A nanobody against a Bacteroidota nucleotidyltransferase family protein

The target was a nucleotidyltransferase family protein from a Bacteroidota bacterium, possibly just one domain of it.

Target sequence: MGINVDTNILSSRDRMILNKINFAGRFEALSRQHPIRPDLDLLMILDFDLTKEILESFGYKIRYFRSERFFQATEKRDGYEFKFNIALEYGQVELIWAVFRDKKLVRPLSRIWMGLYGLLMNVPREQVPLYPFFGDYDELEAVLRESFSLWEDFKREFLAEYPKPM

The binder was a 119-residue nanobody, numbered here sequentially rather than by an antibody scheme.

Starting sequence: QVKLQESGGGLVQPGGSLRLSCASSVPVSDLLVMGWYRQAPGKQRELVAGITFEGDTGYADSVKGRFTISRDDAKNTVFLQMNSLTTEDTAVYYCNALYLPNYRDYLYWGQGTQVTVSS

Structure prediction before any mutation:
């Protein structure tokens, strides 16, 4: 045991969704391509206006939650509400998805990406890829572009597999 | 909870050397990255040197060739060897560490040690 992840079990349907979009491989690639580096300045003050502009350039309505310090993109579709939370502290891009139906969280797909990887791959925390890091805003944009691309693929495959609510 | 304690600061003449130490309450091999920052009076805190859990090192341009960061896992300590010091190196030096105990990162700081380079 030893991993501190949500112990919910992914269904065959949920595994199929994540495998079709290659969630594990794409998260691994983000982590490998954007690693922690010893010359990253962890005290870099985030330019909020530029960051929000970058996020909105992908076509999403972005809200920032000051107390929890994350940006959120939201989409409502087919009776579901999809949320993508992005926290950018210490040069790290922390990635969190959630899906709601009738204000109820759809589990276990709704969680932080490291936790979702751990459930999917059945590995201890030590073998879970770290979140990607960024050293400048061009790198941040590159990380976010793939992250939102993966979110779009997730939403498409989720809606193909989950029934439309009444 | 990570506790970091710096030592080794003091007064030194230009051209001299000092070695700073940063003792960690947890194994330094468990820290994603450790670094040294400094803050001179009236200036912002700036990165000086860093070392990753894999041993990769990095330096600010202003200290390359003069400063060396190293790690001793058995002592749970990171060192900053500072050679060829100038008055421009006068600052409070802070050790920090990024620790990832679960899925949430935490950045920890020491209390700082004063380095003064003067005649």
């Amino acid at each position: 045991m030893g991993i501190n992840v949500d112990t919910n079990i992914l269904s065959s349907r949920d595994r199929m969704i994540l495998n079709k979009i290659n969630f594990a491989g794409r998260f691994e690639a983000l982590s490998r391509q954007h690693p922690i580096r010893p010359d990253l300045d962890l005290l870099m003050i985030l330019d909020f206006d530029l960051t929000k502009e970058i996020l909105e350039s992908f076509g999403y309505k972005i809200r920032y939650f000051r107390s929890e310090r994350f940006f959120q993109a939201t989409e409502k579709r087919d009776g579901y509400e999809f949320k993508f939370n992005i926290a950018l502290e210490y040069g790290q891009v922390e990635l969190i998805w959630a899906v709601f139906r009738d204000k109820k969280l759809v589990r276990p797909l709704s969680r932080i990406w490291m936790g979702l990887y751990g459930l999917l791959m059945n590995v201890p925390r030590e073998q879970v890829p770290l979140y990607p890091f960024f050293g400048d805003y061009d790198e941040l944009e590159a990380v976010l572009r793939e992250s939102f691309s993966l979110w779009e693929d997730f939403k498409r495959e989720f809606l193909a597999e989950y029934p439309k609510p009444m | 909870q990570v506790k970091l304690q710096e030592s080794g600061g003091g007064l030194v003449q230009p051209g001299g050397s000092l070695r700073l130490s940063c003792a960690s309450s947890v194994p330094v091999s468990d820290l994603l990255v450790m670094g040294w920052y400094r803050q001179a009076p009236g200036k912002q805190r700036e990165l000086v040197a860093g070392i990753t859990f894999e041993g990769d090192t990095g330096y600010a341009d202003s200290v390359k060739g003069r400063f060396t960061i190293s790690r001793d896992d058995a002592k749970n300590t990171v060192f900053l060897q500072m050679n060829s010091l100038t008055t421009e190196d006068t600052a409070v030096y802070y050790c920090n560490a990024l620790y990832l105990p679960n899925y949430r990162d935490y950045l920890y700081w020491g209390q700082g040690t004063q380095v003064t380079v003067s005649s």

The site on the target consisted mostly of loops: the stretch from Ile36 to Leu43, plus Tyr90, Gln92, Ile112, Leu130, Tyr131 and Phe133. A strand contributed Glu94, and helices contributed Met114, Gly115 and Arg125. The nanobody's framework, CDR1 and CDR2 met the first stretch, while CDR3 covered most of the rest. All structures and effects on binding described here were computed, and none was measured. Mutations always refer to the nanobody, and each variant was built on, and compared with, the best design so far.

The first variant changed Gly50 to Leu in CDR2, and Leu98 to Phe and Arg104 to Leu in CDR3. Together these were expected to hurt binding, and no reliable complex emerged. Gly50 had grazed the target's Pro38, Leu98 had packed against its Leu42, Tyr90 and Phe133, and Arg104 had formed a salt bridge with its Glu94. Crowding at the first two positions or loss of the charge pair could have been responsible.

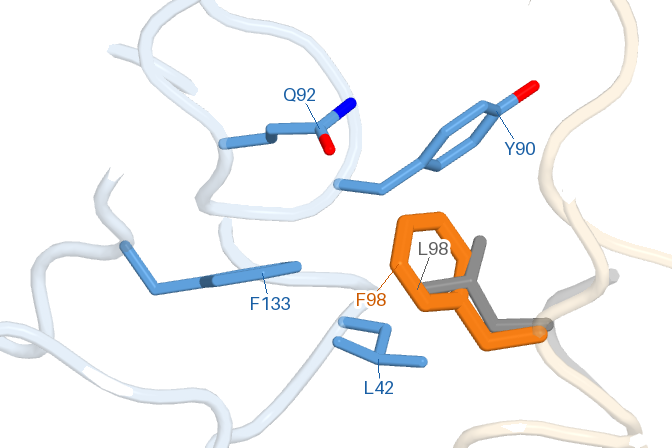
Leu98 to Phe laid onto the earlier pose, with the old side chain gray, the new one orange, and target Leu42, Tyr90, Gln92 and Phe133 blue. Here and below, any dashes link polar atoms that lie close in one sampled model; some don't hold up in repeat predictions, and the text doesn't count them.

Tyr99 to Arg with Asp105 to Asn, both in CDR3, was expected to enhance affinity, and the pair was kept. Position 99 had no consistent target contact either way. Asn105 retained the hydrogen bond to the target's Gln92, though not the packing against it. Elsewhere, the nanobody's Pro101 lost a backbone hydrogen bond to target Arg125, and its Arg104 was no longer close to the like-charged target Arg69. Relief of that repulsion may have contributed, but neither mutation was tested alone.

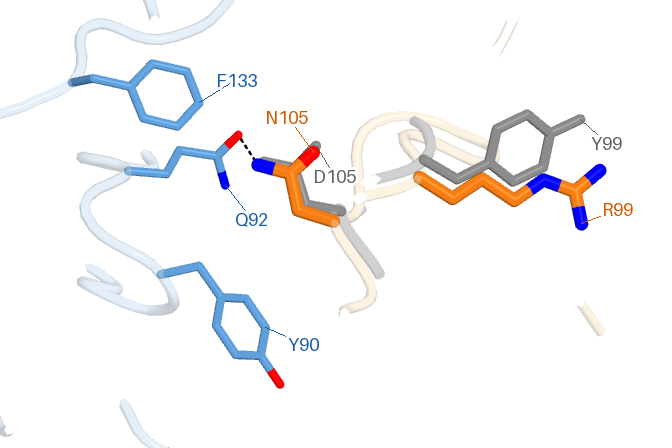
Asp105 to Asn and Tyr99 to Arg, with target Tyr90, Gln92 and Phe133.

Changing Val33 to Ala in CDR1 and Thr57 to His in CDR2 was expected to reduce affinity. Valine had packed against the target's Ile36, which alanine hardly reached, while position 57 only brushed Pro38 in both forms. The nanobody's Phe53 also lost its packing on target Leu130. Thinner hydrophobic cover plausibly outweighed new contacts with target Asp41 and Val128.

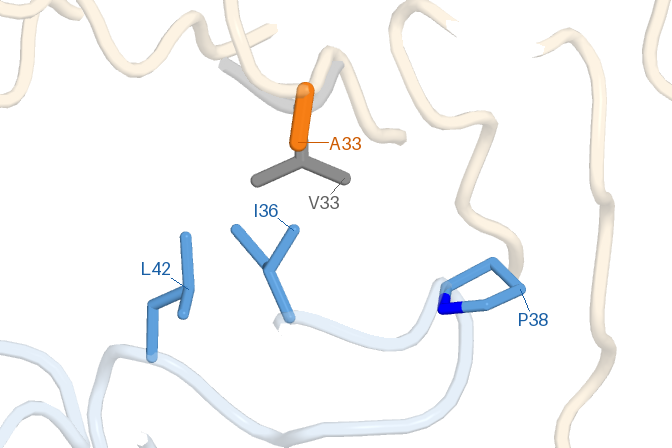
Val33 to Ala, with target Ile36, Pro38 and Leu42.

Gly58 to Leu in CDR2, combined with Asn105 to Met, was expected to hurt badly and gave no dependable binding geometry. Gly58 had lain lightly against the target's Pro38 and Asp39, where leucine might not fit, and methionine could not be expected to replace asparagine's hydrogen bond to Gln92.

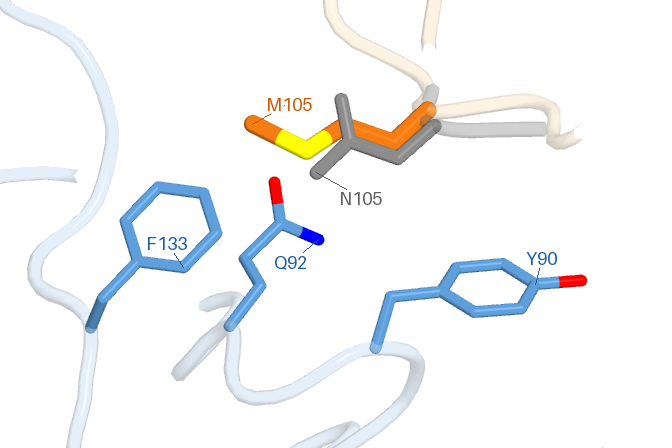
Asn105 to Met, with target Tyr90, Gln92 and Phe133.

Next came Phe53 to Tyr and Glu54 to Arg in CDR2, with Tyr103 to Phe in CDR3. The set was expected to help and was carried forward. The contacts did not explain why. Position 53 traded packing on the target's Leu130 for a slight touch on Ile36, and position 54 remained without a stable partner. Tyr103 had packed on target Ile112, Met114 and Arg125, whereas Phe103 merely skimmed Arg125 in this model.

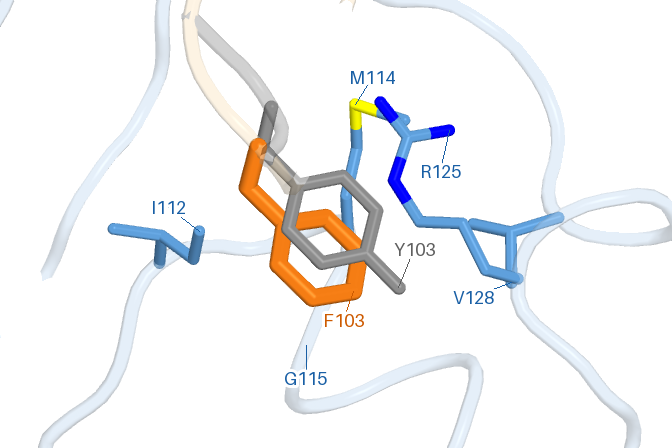
Tyr103 to Phe, with target Ile112, Met114, Gly115, Arg125 and Val128.

On its own, Phe103 to Leu was expected to reduce affinity. The light contact with the target's Arg125 gave way to equally light ones with Glu94 and Ile112. A flat aromatic ring probably suited this surface better than a smaller, branched side chain.

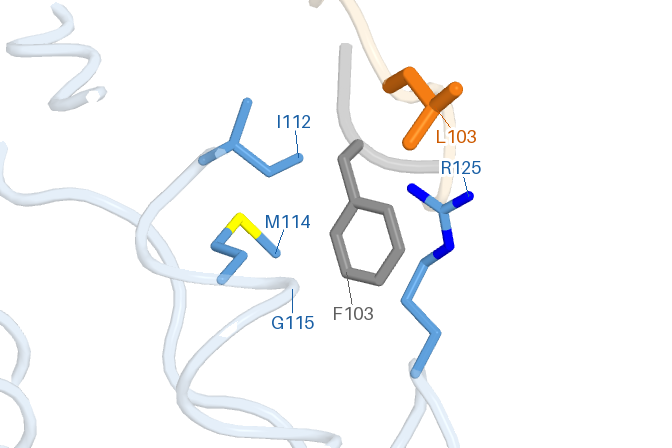
Phe103 to Leu, with target Ile112, Met114, Gly115 and Arg125.

Leu100 to Ile, in CDR3, was expected to leave affinity about the same, and leucine stayed. Leucine had packed on the target's Met114 and Leu130, while isoleucine only grazed Gln92, Arg125 and Leu130. The position apparently tolerated a looser fit from a residue of the same size.

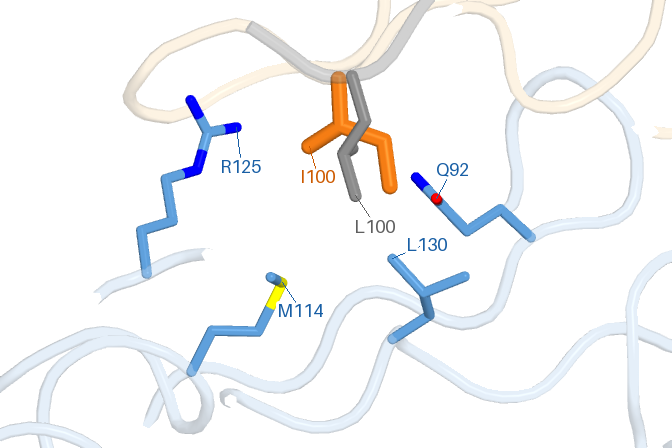
Leu100 to Ile, with target Gln92, Met114, Arg125 and Leu130.

When Leu98 to Ile was paired with Leu100 to Ile, the expected result was a large loss of affinity. Ile100 still packed on the target's Leu130, but Ile98 kept only Leu42, giving up Tyr90 and Phe133. Since Ile100 alone had been neutral, position 98 was the likely cause.

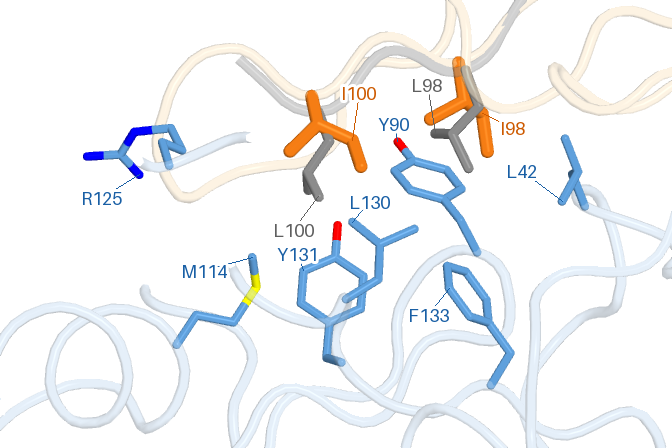
Leu98 to Ile and Leu100 to Ile, with target Leu42, Tyr90, Met114, Arg125, Leu130, Tyr131 and Phe133.

Leu98 to Val, made singly, was expected to hurt severely. Valine likewise held the target's Leu42 and lost both aromatic partners, and added packing between the nanobody's Asn105 and target Gln92 did not compensate. Valine and isoleucine both branch next to the backbone, whereas leucine branches one carbon farther out, which presumably let it reach the two rings.

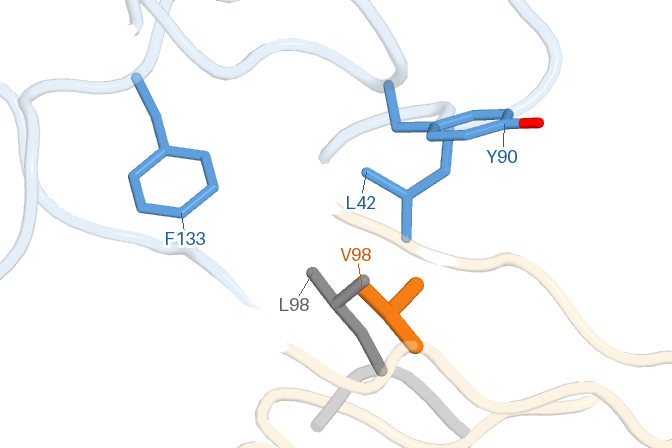
Leu98 to Val, with target Leu42, Tyr90 and Phe133.

A variant carrying Gly50 to Tyr and Leu100 to Val was expected to reduce affinity sharply, and it could not be placed on the target with confidence. Tyrosine put a large ring where glycine had just touched the target's Pro38, and valine shortened a side chain that had packed on Met114 and Leu130. Either could have mattered.

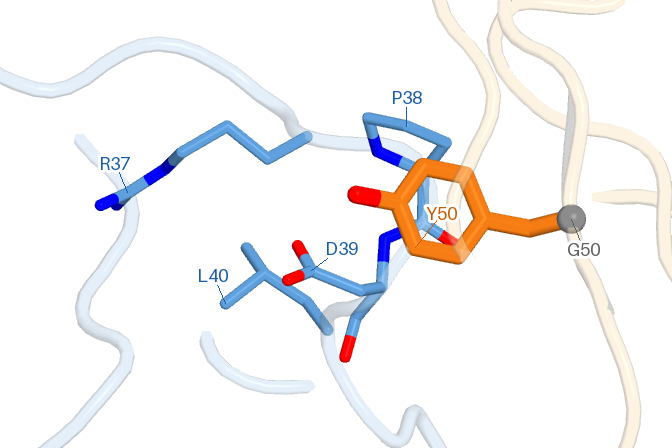
Gly50 to Tyr laid onto the earlier pose, with target Arg37, Pro38, Asp39 and Leu40.

Gly58 to Gln with Leu98 to Asp was expected to hurt greatly, again without a reliable complex. Aspartate would bring a charge among the target's Leu42, Tyr90 and Phe133, usually a costly thing to bury, although added bulk at position 58, beside Pro38, may have shared the blame.

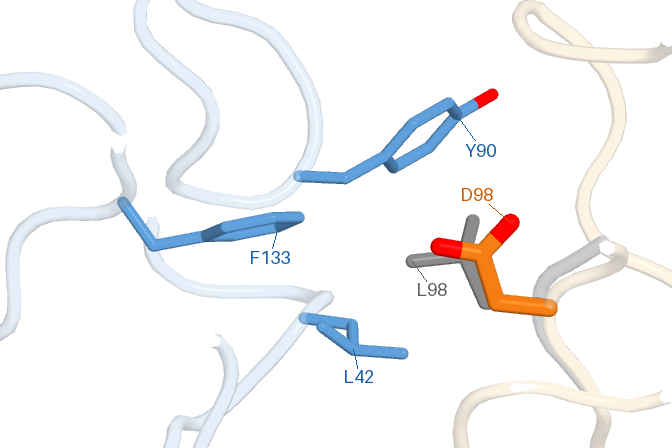
Leu98 to Asp laid onto the earlier pose, with target Leu42, Tyr90 and Phe133.

Pro101 to Tyr, in CDR3, was expected to enhance affinity greatly, and it joined the best design so far. Proline had by then no lasting target contact, and tyrosine touched the target's Arg125 only lightly. However, the nanobody's Thr52 gained packing on target Ile36, and its Asn105 on target Gln92. The direct contact seemed too small to explain the gain, so releasing proline's backbone constraint may have let the nanobody seat better.

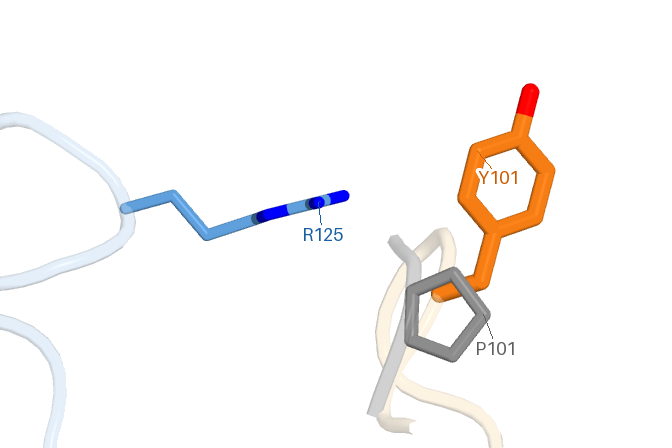
Pro101 to Tyr, with target Arg125.

Three CDR2 mutations, Gly50 to Tyr, Ile51 to Leu and Asp56 to Leu, were together expected to reduce affinity substantially. Tyr50 packed on the target's Pro38, but positions 51 and 56 lost contact with it, and the nanobody shifted. Its framework Tyr37 lost hydrogen bonds to target Asp41 and the Leu42 backbone, along with packing on Leu43. The new ring may have acted as a wedge, gaining one contact at the expense of an anchor.

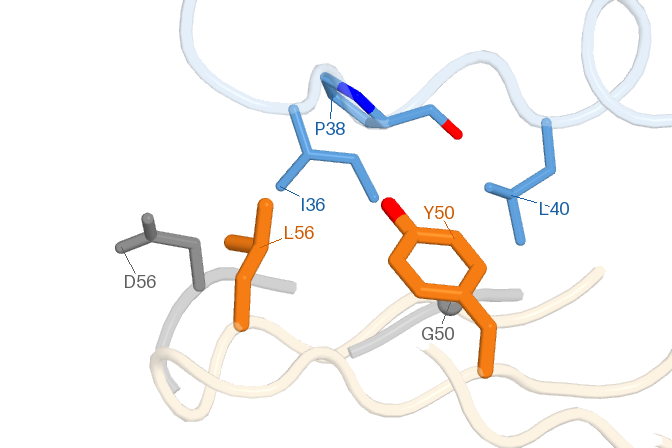
Gly50 to Tyr and Asp56 to Leu, with target Ile36, Pro38 and Leu40.

For Leu98 to Phe with Arg104 to Glu, the expectation was a steep drop in affinity, and no convincing complex formed. Leu98 had packed on the target's Tyr90 and Phe133, where a ring might be too large. Glu104 would face target Glu94 with a like charge in place of the salt bridge. As in the first variant, the two effects could not be separated.

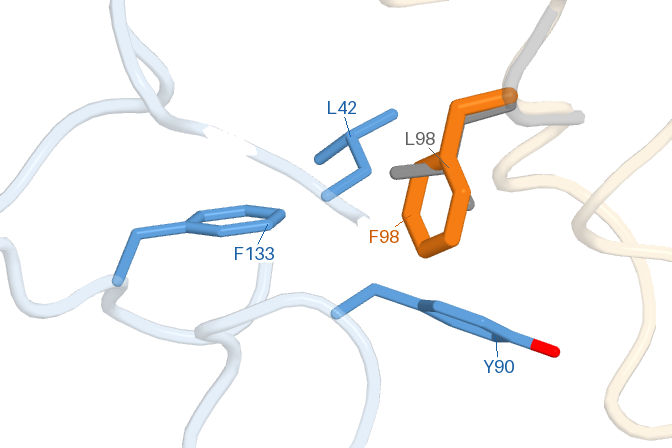
Leu98 to Phe laid onto the earlier pose, with target Leu42, Tyr90 and Phe133.

Asp56 to Ser alone was expected to hurt. Serine still packed on the target's Pro38, but the nanobody's Thr52 lost its contact with target Ile36. Aspartate may have helped hold CDR2 in shape, or suited the nearby target Arg37 electrostatically, though no salt bridge was seen.

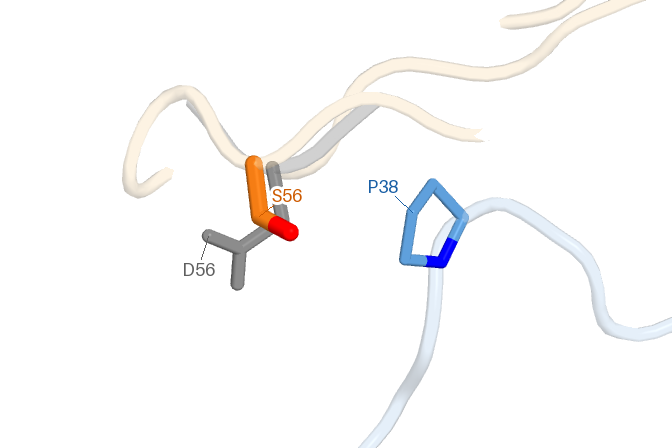
Asp56 to Ser, with target Pro38.

The best design overall was the one completed by Pro101 to Tyr, which also carried Phe53 to Tyr, Glu54 to Arg, Tyr99 to Arg, Tyr103 to Phe and Asp105 to Asn. It was expected to bind far better than the starting nanobody, and its interface was predicted with confidence. In that model, Tyr53 packed on the target's Ile36 and Leu130, and Phe103 on its Ile112, Met114, Gly115 and Arg125.

Final sequence: QVKLQESGGGLVQPGGSLRLSCASSVPVSDLLVMGWYRQAPGKQRELVAGITYRGDTGYADSVKGRFTISRDDAKNTVFLQMNSLTTEDTAVYYCNALRLYNFRNYLYWGQGTQVTVSS

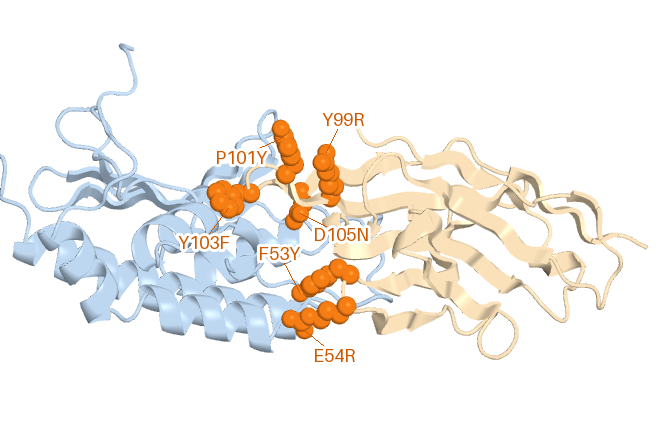
The whole final complex, with the target pale blue, the nanobody pale orange, and side chains that differ from the start as orange spheres.

For this target, the predictions favored a CDR3 with leucine at 98 against the target's Tyr90 and Phe133, leucine or isoleucine at 100, tyrosine over proline at 101, and an aromatic ring at 103. The best design also kept Arg104 paired with target Glu94 and Asn105 hydrogen bonded to target Gln92, though neither was tested in isolation. Along the target's Ile36 to Leu43 loop, it relied on the nanobody's Val33, Thr52 and Asp56, with framework Tyr37 making hydrogen bonds and Arg45, Leu47 and Trp109 packing alongside. The clearest things to avoid were beta-branched residues at 98 and serine at 56. Every variant that enlarged Gly50 or Gly58, or removed the positive charge at 104, was also predicted to bind worse, although always in company with other mutations.